The target is the peptidase M1 alanyl aminopeptidase C-terminal domain-containing protein from Halothiobacillaceae.

Target sequence: MLTAFEARWRHDPLVMDKWFALQAQRSDENALARVMALMEHPTFSIKNPNRVRALIGSFARINPLRFHDSSGSGYQWLADRIIELDAMNPQIAARMASVFNTWKRFDGNRAALMRGALKKIHDRPDCSADLAEITGKALGH

Starting nanobody, numbered sequentially along the chain: QVQLQESGGGLVQAGGSLRLSCAASGNISDLLFMGWYRQAPGKEREFVAAIFSDGYLLYADSVKGRFTISRDNAKNTVYLQMNSLKPEDTAVYYCASSSRQYWGQGTQVTVSS

This is the structural model for those sequences.
């Protein structure tokens, strides 16, 4: 559902970037589902680096309660987005993947799930050089 | 679809040993790791150990040195060898996969003092 705010500002990229980031930071139990739905929003494009950082980046970095859900759903979702980004912009994909760099600092459950996400990204035969370097370092290669 | 079946639980005295098994079947080609979790009454499910497709191993601090996770790829089975068992290890033990969060039905381990 578009709000009156969104209808007024939909053509202003700086305001819309902030709007997406605010939606990504809401930490209720529906947060991941909302972020997934917002990727279908008419003003979102995975080809737009600022919009990717605003929606996907903010969820991964500024919504720790939901990104680090113990189910690992946030990690798997982000890994899939990183794989998609790698086909278009390897540098952005690598930057997003750096969220996983600190996986060893988490409890065993989250550490295992984050390491699994890193391997899913890294072990692909078509993984870009930039992404392979970042994920390889995180894995200790 | 992945199906996981745990076995090997039971009643054992403190200091004893048990070996749990988790047989995996179905579409297992994309599993990144298999692991063991446990849940004591009134507590949240907690991580115990994981073995990754590349052989990397992870253990919860509470079980390091006492538990060993291993895998038989020919049987698609993961094992948890539990030694020096303590009453605090009493729980339902669940096998799980990372990529789809599939769970078995659990196997009860009870450690009497």
């Amino acid at each position: 559902m578009l709000t009156a705010f969104e209808a007024r500002w939909r053509h202003d990229p700086l305001v819309m970037d902030k709007w997406f980031a605010l939606q990504a930071q809401r930490s209720d139990e529906n947060a991941l589902a909302r972020v997934m739905a917002l990727m279908e929003h008419p003003t979102f494009s995975i080809k737009n680096p600022n919009r990717v950082r605003a929606l996907i980046g903010s969820f991964a970095r500024i919504n720790p309660l939901r990104f680090h859900d113990s189910s690992g759903s946030g990690y798997q979702w982000l890994a899939d987005r990183i794989i998609e980004l790698d086909a278009m912009n390897p540098q952005i994909a690598a930057r997003m993947a750096s969220v996983f760099n600190t996986w060893k600092r988490f409890d065993g459950n989250r550490a295992a799930l984050m390491r699994g996400a890193l391997k899913k990204i890294h072990d692909r035969p078509d993984c870009s050089a930039d992404l392979a370097e970042i994920t390889g370092k995180a894995l200790g290669h | 679809q992945v199906q996981l079946q745990e076995s090997g639980g039971g009643l054992v005295q403190a200091g004893g040993s048990l070996r749990l098994s988790c047989a995996a079947s179905g579409n297992i080609s994309d599993l990144l790791f298999m692991g063991w979790y446990r849940q004591a009454p009134g507590k949240e499910r907690e991580f115990v150990a994981a073995i990754f497709s590349d052989g990397y191993l992870l253990y919860a601090d509470s079980v390091k040195g006492r538990f060993t996770i291993s895998r038989d790829n020919a049987k698609n089975t993961v094992y948890l060898q539990m030694n020096s068992l303590k009453p605090e290890d009493t729980a339902v033990y669940y096998c799980a996969s990372s990529s789809r969060q599939y769970w078995g039905q659990g196997t009860q381990v009870t450690v009497s003092s």

Nothing here was measured in the lab, and the structures and effects on binding are all computational predictions.

The first step was Ser53Asn in the nanobody's CDR2, and predicted affinity was higher. Serine had only grazed the target's Lys119, whereas asparagine formed a hydrogen bond with it. The amide reaches a little farther than a serine hydroxyl, and its oxygen is a good acceptor for a lysine amino group, which may have helped. This design became the template, meaning the best so far and the base for subsequent changes.

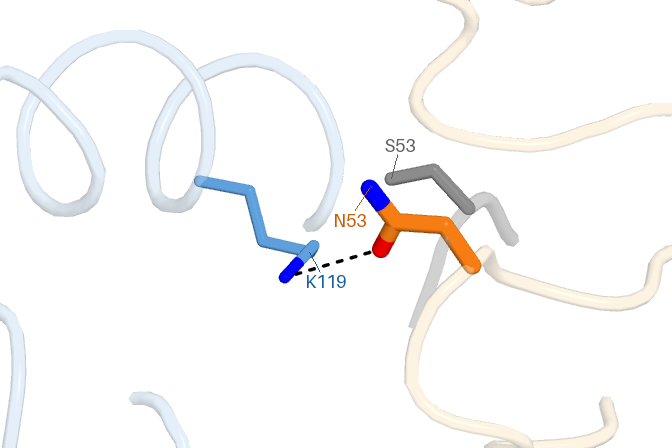
Ser53Asn beside the target's Lys119, with the old side chain in gray, the new one in orange and the target in blue. Each close-up shows one of several predicted models, with close polar atoms joined by dashes; the description keeps to bonds found in a majority of the models.

Phe33Trp in CDR1 and Tyr56Val in CDR2 came together, and predicted affinity was about the same. Phe33 had rested against the target's Ala112, Leu113 and Gly116, but the larger tryptophan kept only Leu113. Tyr56 had lain against the target's Trp103 and Arg115, and valine kept only Arg115. Meanwhile, the binder's Ser99 picked up a contact with the target's Gln76. Gains and losses may have balanced, but the effects of the two changes could not be separated. Neither was kept.

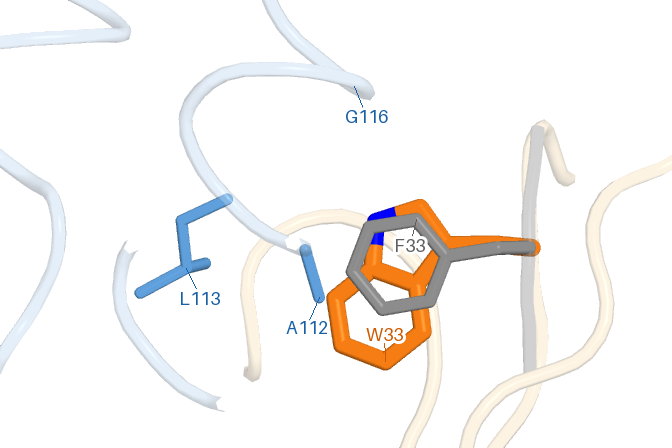
Phe33Trp with the target's Ala112, Leu113 and Gly116.

With Tyr56Glu, the nanobody was predicted to bind much worse. Glutamate might seem a natural partner for the target's Arg115, but it only leaned against that residue without forming a salt bridge, and the contact with Trp103 disappeared. A tyrosine ring offers a broad face to both an indole and an arginine side chain. A flexible, charged group was probably a poor substitute, so the template kept Tyr56.

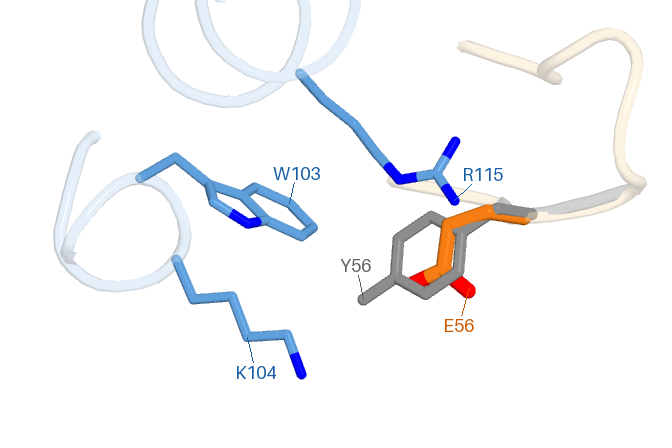
Tyr56Glu near the target's Trp103, Lys104 and Arg115.

Next came Phe52Tyr in CDR2, and the modelled interface deteriorated sharply. Like phenylalanine, tyrosine sat against the target's Ala112, Arg115 and Lys119, and it even added a hydrogen bond to the backbone of Ala112. The contacts alone did not explain the loss. One possibility is that the hydroxyl crowded a close fit against the helix, or gave up more in leaving water than the new bond repaid. The change was dropped.

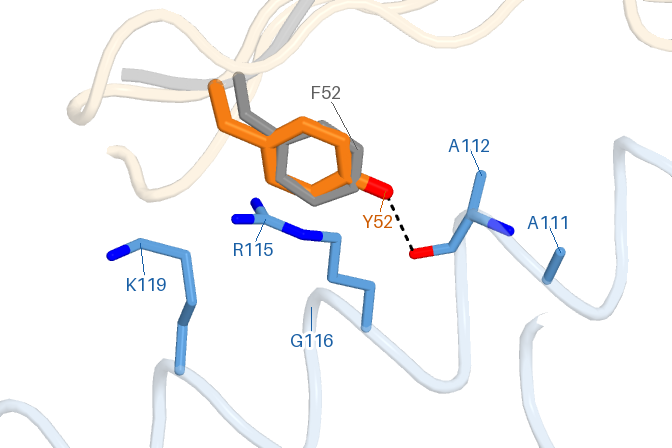
Phe52Tyr alongside the target's Ala111, Ala112, Arg115, Gly116 and Lys119.

Combining Asn53Gln with Asp54Trp in CDR2 gave what was expected to be a far weaker binder. In the template, Asn53 hydrogen-bonded to the target's Lys119, and Asp54 formed salt bridges with both Arg115 and Lys119. The variant could not be placed reliably on the target, so its contacts were unknown. Swapping a compact acid for a bulky, neutral ring beside those positive charges was a plausible cause, though the longer side chain at 53 could also have contributed. Both changes were discarded.

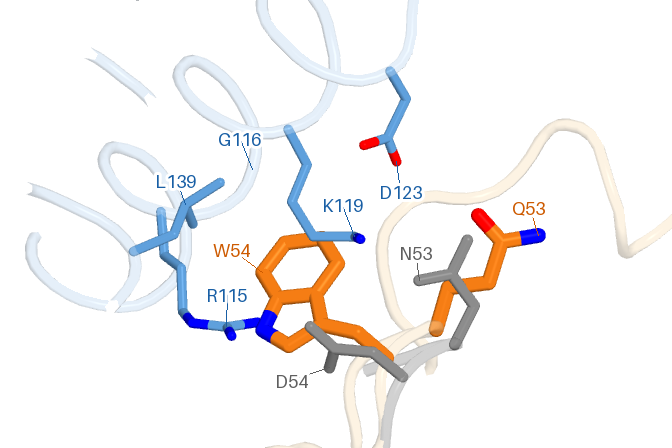
Asn53Gln and Asp54Trp laid onto the earlier design's pose, near the target's Arg115, Gly116, Lys119, Asp123 and Leu139.

Tyr56Thr made predicted affinity much lower, and the binding arrangement became uncertain. Threonine is short and branched, so it probably could not span the target's Trp103 and Arg115 as the ring had. Similarly sized valine had been tolerated, however, when accompanied by Phe33Trp, so size was not the whole explanation. The template stayed as it was.

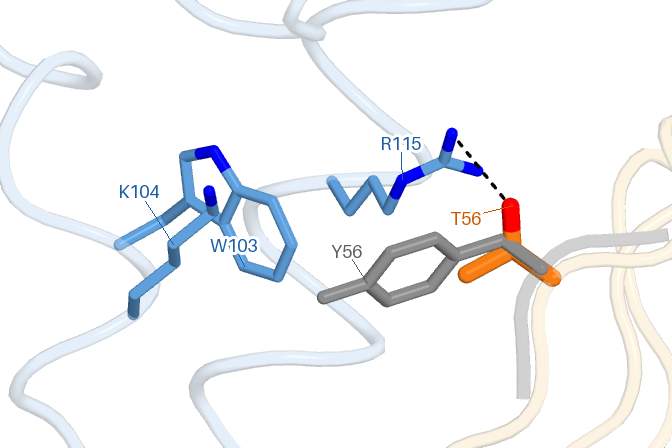
Tyr56Thr with the target's Trp103, Lys104 and Arg115.

After Asn53Thr, the design was predicted to bind about as well as the template. Threonine only brushed the target's Lys119 in place of the hydrogen bond, and the binder's Leu32 also lost contact with that lysine. This tempered the lesson of the first step: the hydrogen bond was evidently not essential, and the contacts did not show why threonine matched asparagine when serine had not. With no gain on offer, Asn53 remained.

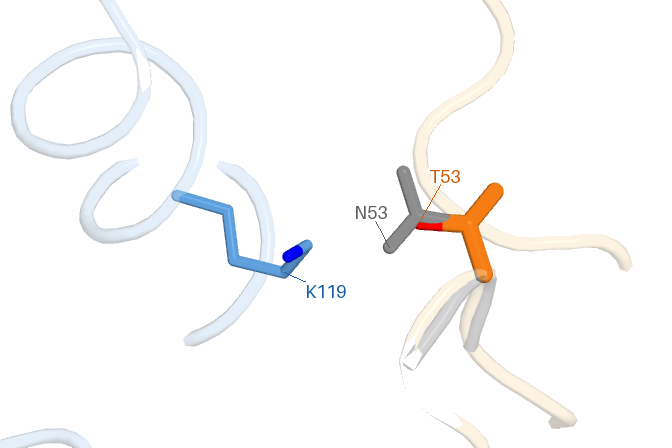
Asn53Thr next to the target's Lys119.

The modelled interface deteriorated badly with Tyr56Met. Methionine stayed against the target's Arg115 but missed Trp103, and the binder's framework residue Phe47 lost its contact with Ala112. A long, hydrophobic side chain was therefore not enough here. The flat, rigid shape of tyrosine may have helped seat the surrounding surface as well, and the template retained it.

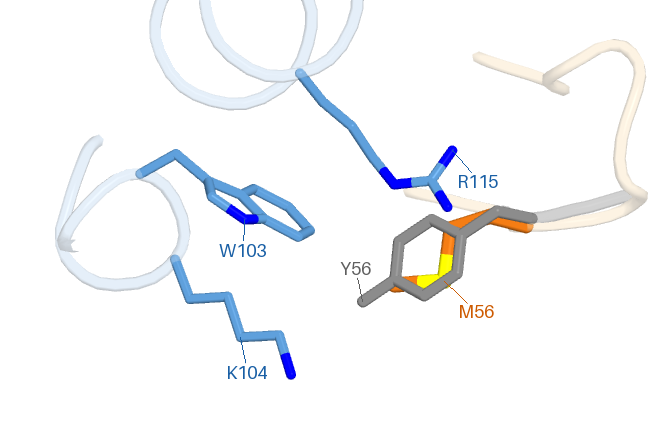
Tyr56Met beside the target's Trp103, Lys104 and Arg115.

The Phe52Gln variant was expected to be a much weaker binder, and no dependable model of its complex emerged. Phenylalanine had covered the target's small Ala112 and lain along Arg115 and Lys119, whose side chains are largely nonpolar up to their charged tips. A flexible, polar amide would be poorly suited to that job. Glutamine was not adopted.

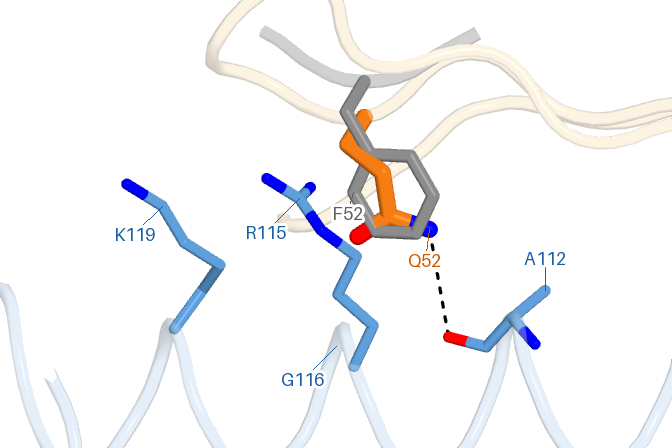
Phe52Gln near the target's Ala112, Arg115, Gly116 and Lys119.

Predicted affinity was also far lower with Phe52Leu, again without a trustworthy placement on the target. Leucine preserved the hydrophobic character of the position, but it is smaller and lacks a flat face. Taken with the tyrosine and glutamine results, this suggested that the patch around the target's Ala112 and Arg115 needed the particular shape of an unsubstituted phenyl ring. Phe52 stayed.

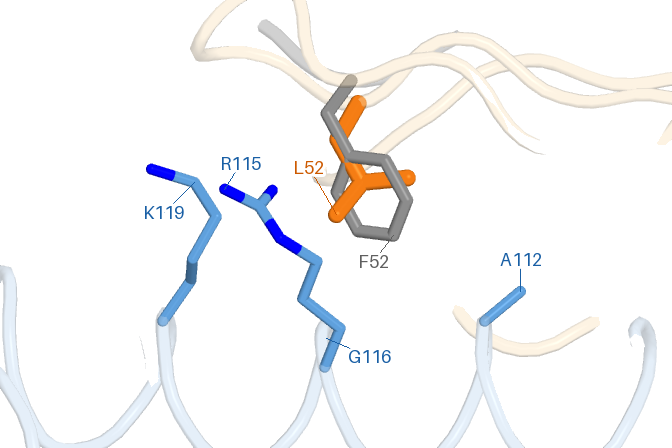
Phe52Leu laid onto the earlier design's pose, with the target's Ala112, Arg115, Gly116 and Lys119.

Asp54Ser was predicted to bind far worse and left the position of the nanobody in doubt. Serine is small and polar, but it cannot replace aspartate's salt bridges to the target's Arg115 and Lys119. Unlike the earlier tryptophan, it added no bulk and came without a second change, so it pointed more directly to the negative charge as the important feature. The template kept its aspartate.

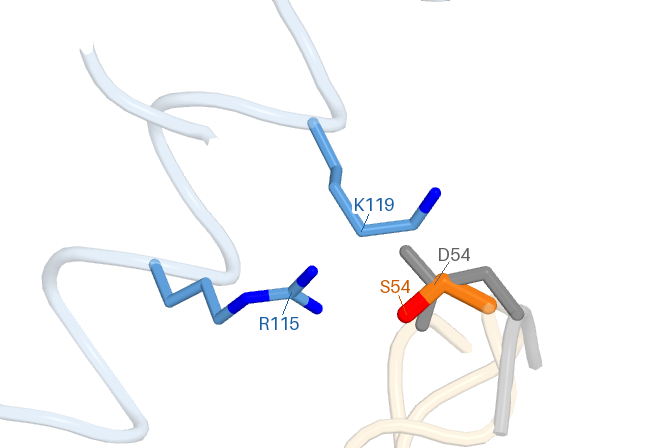
Asp54Ser laid onto the earlier design's pose, beside the target's Arg115 and Lys119.

Ser99Phe, in CDR3, improved the modelled interface. Serine had made no consistent contact with the target, while phenylalanine settled against Gln76, Gly116 and Ala117. Glycine and alanine leave a shallow surface on a helix that a large ring can cover, and filling that space probably accounted for the gain. The binder's Arg100 lost its hydrogen bond to the target's Asn109, but the trade was favorable overall. This design, carrying Asn53 and Phe99, became the template.

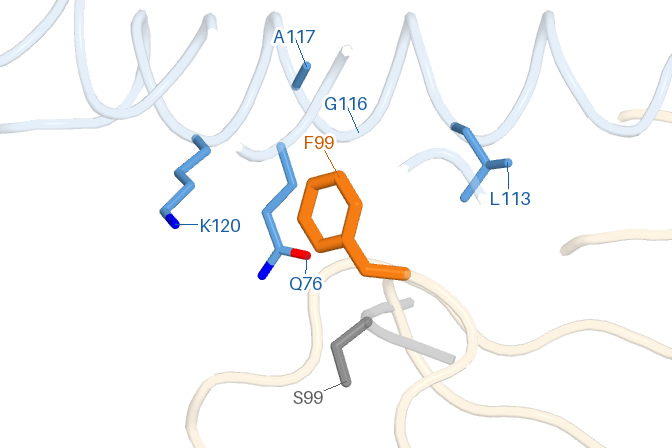
Ser99Phe with the target's Gln76, Leu113, Gly116, Ala117 and Lys120.

On that template, Phe52Val led to much lower predicted affinity. The phenyl ring had been resting on the target's Ala112 and Arg115, and with valine the complex could not be modelled with any assurance. Valine is shorter even than leucine and presumably left that patch uncovered. The added CDR3 contacts had not made Phe52 dispensable, and the change was set aside.

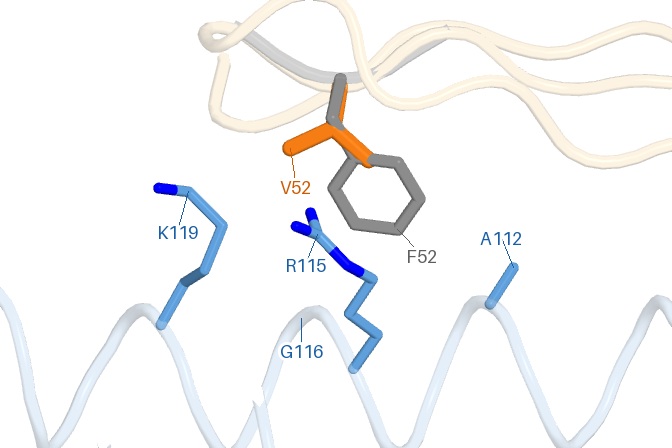
Phe52Val laid onto the earlier design's pose, near the target's Ala112, Arg115, Gly116 and Lys119.

Pairing Phe52Tyr with Leu58Tyr, both in CDR2, produced a design predicted to bind much worse. Tyr52 again kept the ring's contacts and hydrogen-bonded to the backbone of the target's Ala112. At position 58, tyrosine kept leucine's contacts with Ala111 and Ala112 but exchanged Trp103 for Gly108, and the binder's Phe33 lost touch with Ala112. Since Phe52Tyr had already been very costly alone, this step could not show whether Leu58Tyr was harmful in itself. Neither was carried forward.

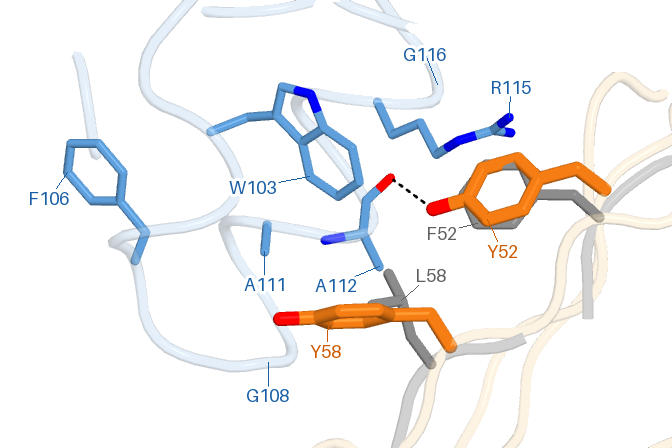
Phe52Tyr and Leu58Tyr among the target's Trp103, Phe106, Gly108, Ala111, Ala112, Arg115 and Gly116.

Tyr56Thr was then tried with Phe99 present, and the result was expected to be a weaker binder than the template. This time the complex could be modelled: threonine touched and hydrogen-bonded to the target's Arg115, but did not reach Trp103. The penalty was milder than before, perhaps because Phe99 helped hold the nanobody in place. Still, the new bond apparently did not make up for the ring, and Tyr56 was retained.

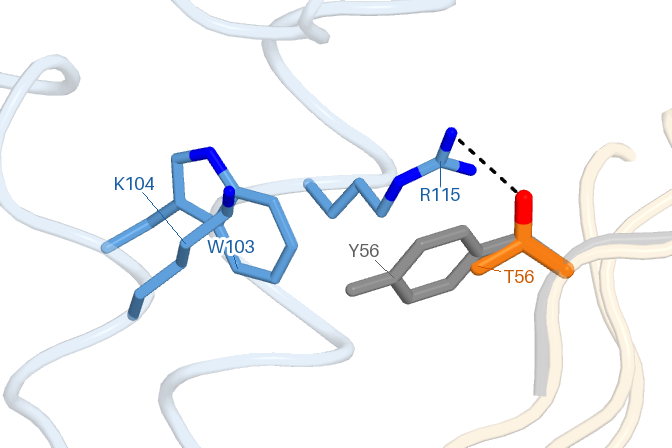
Tyr56Thr with the target's Trp103, Lys104 and Arg115.

With Leu31Phe and Leu32Ile together in CDR1, predicted affinity was higher. Position 31 had no persistent target contact before or after. Ile32 kept leucine's contacts with the target's Gly116 and Lys120 and added Lys119. Farther away, the binder's Arg100 regained its hydrogen bond to Asn109, and it also touched the target's Ser71 and bonded to its backbone. The framework residue Tyr37 lost its hydrogen bond and contact with Asn109. These shifts suggested a small reseating of the nanobody, for which neither change could be credited alone. Both were kept.

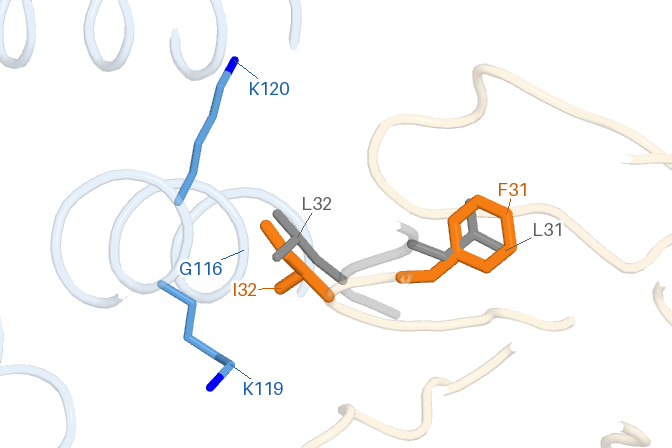
Leu31Phe and Leu32Ile with the target's Gly116, Lys119 and Lys120.

That design was the best overall, with a confidently modelled interface and much higher predicted affinity than the starting nanobody. It carried Leu31Phe, Leu32Ile, Ser53Asn and Ser99Phe.

Final sequence: QVQLQESGGGLVQAGGSLRLSCAASGNISDFIFMGWYRQAPGKEREFVAAIFNDGYLLYADSVKGRFTISRDNAKNTVYLQMNSLKPEDTAVYYCASSFRQYWGQGTQVTVSS

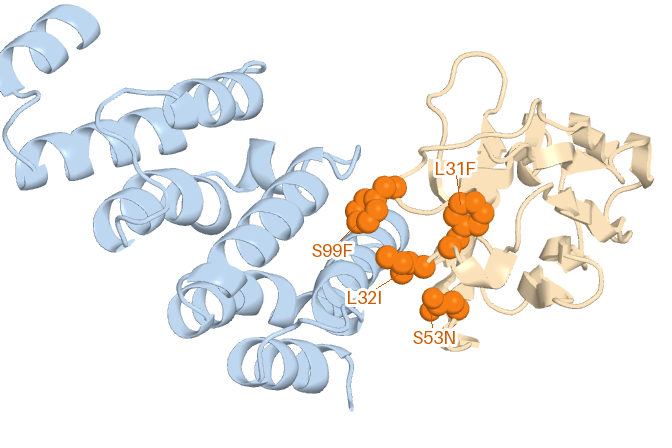
The whole final complex, with the target in pale blue, the nanobody in pale orange and the side chains that differ from the start as orange spheres.

For this target, the predictions favored covering the helical surface from Gly108 to Lys120 with well-fitted nonpolar side chains and pairing its positive charges with an acid. On the binder, CDR2 was especially demanding. Position 52 needed phenylalanine over the target's Ala112 and Arg115, position 54 needed aspartate's charge between Arg115 and Lys119, and position 56 was best left as tyrosine against Trp103 and Arg115. Position 53 accepted either asparagine or threonine beside Lys119.

Around that core, the models favored phenylalanine at binder position 99 over the target's Gly116 and Ala117, and the pairing of Phe31 with Ile32. The binder's Phe33, Phe47 and Leu58 completed the nonpolar cover and Arg100 bonded to the target's Asn109 and the Ser70–Ser71 loop, though none of these was varied alone. The predictions argued against removing the charge at 54, replacing the ring at 56 on its own, or altering Phe52 even by a hydroxyl. At both 52 and 56, an extra hydrogen bond did not compensate for giving up the original side chain.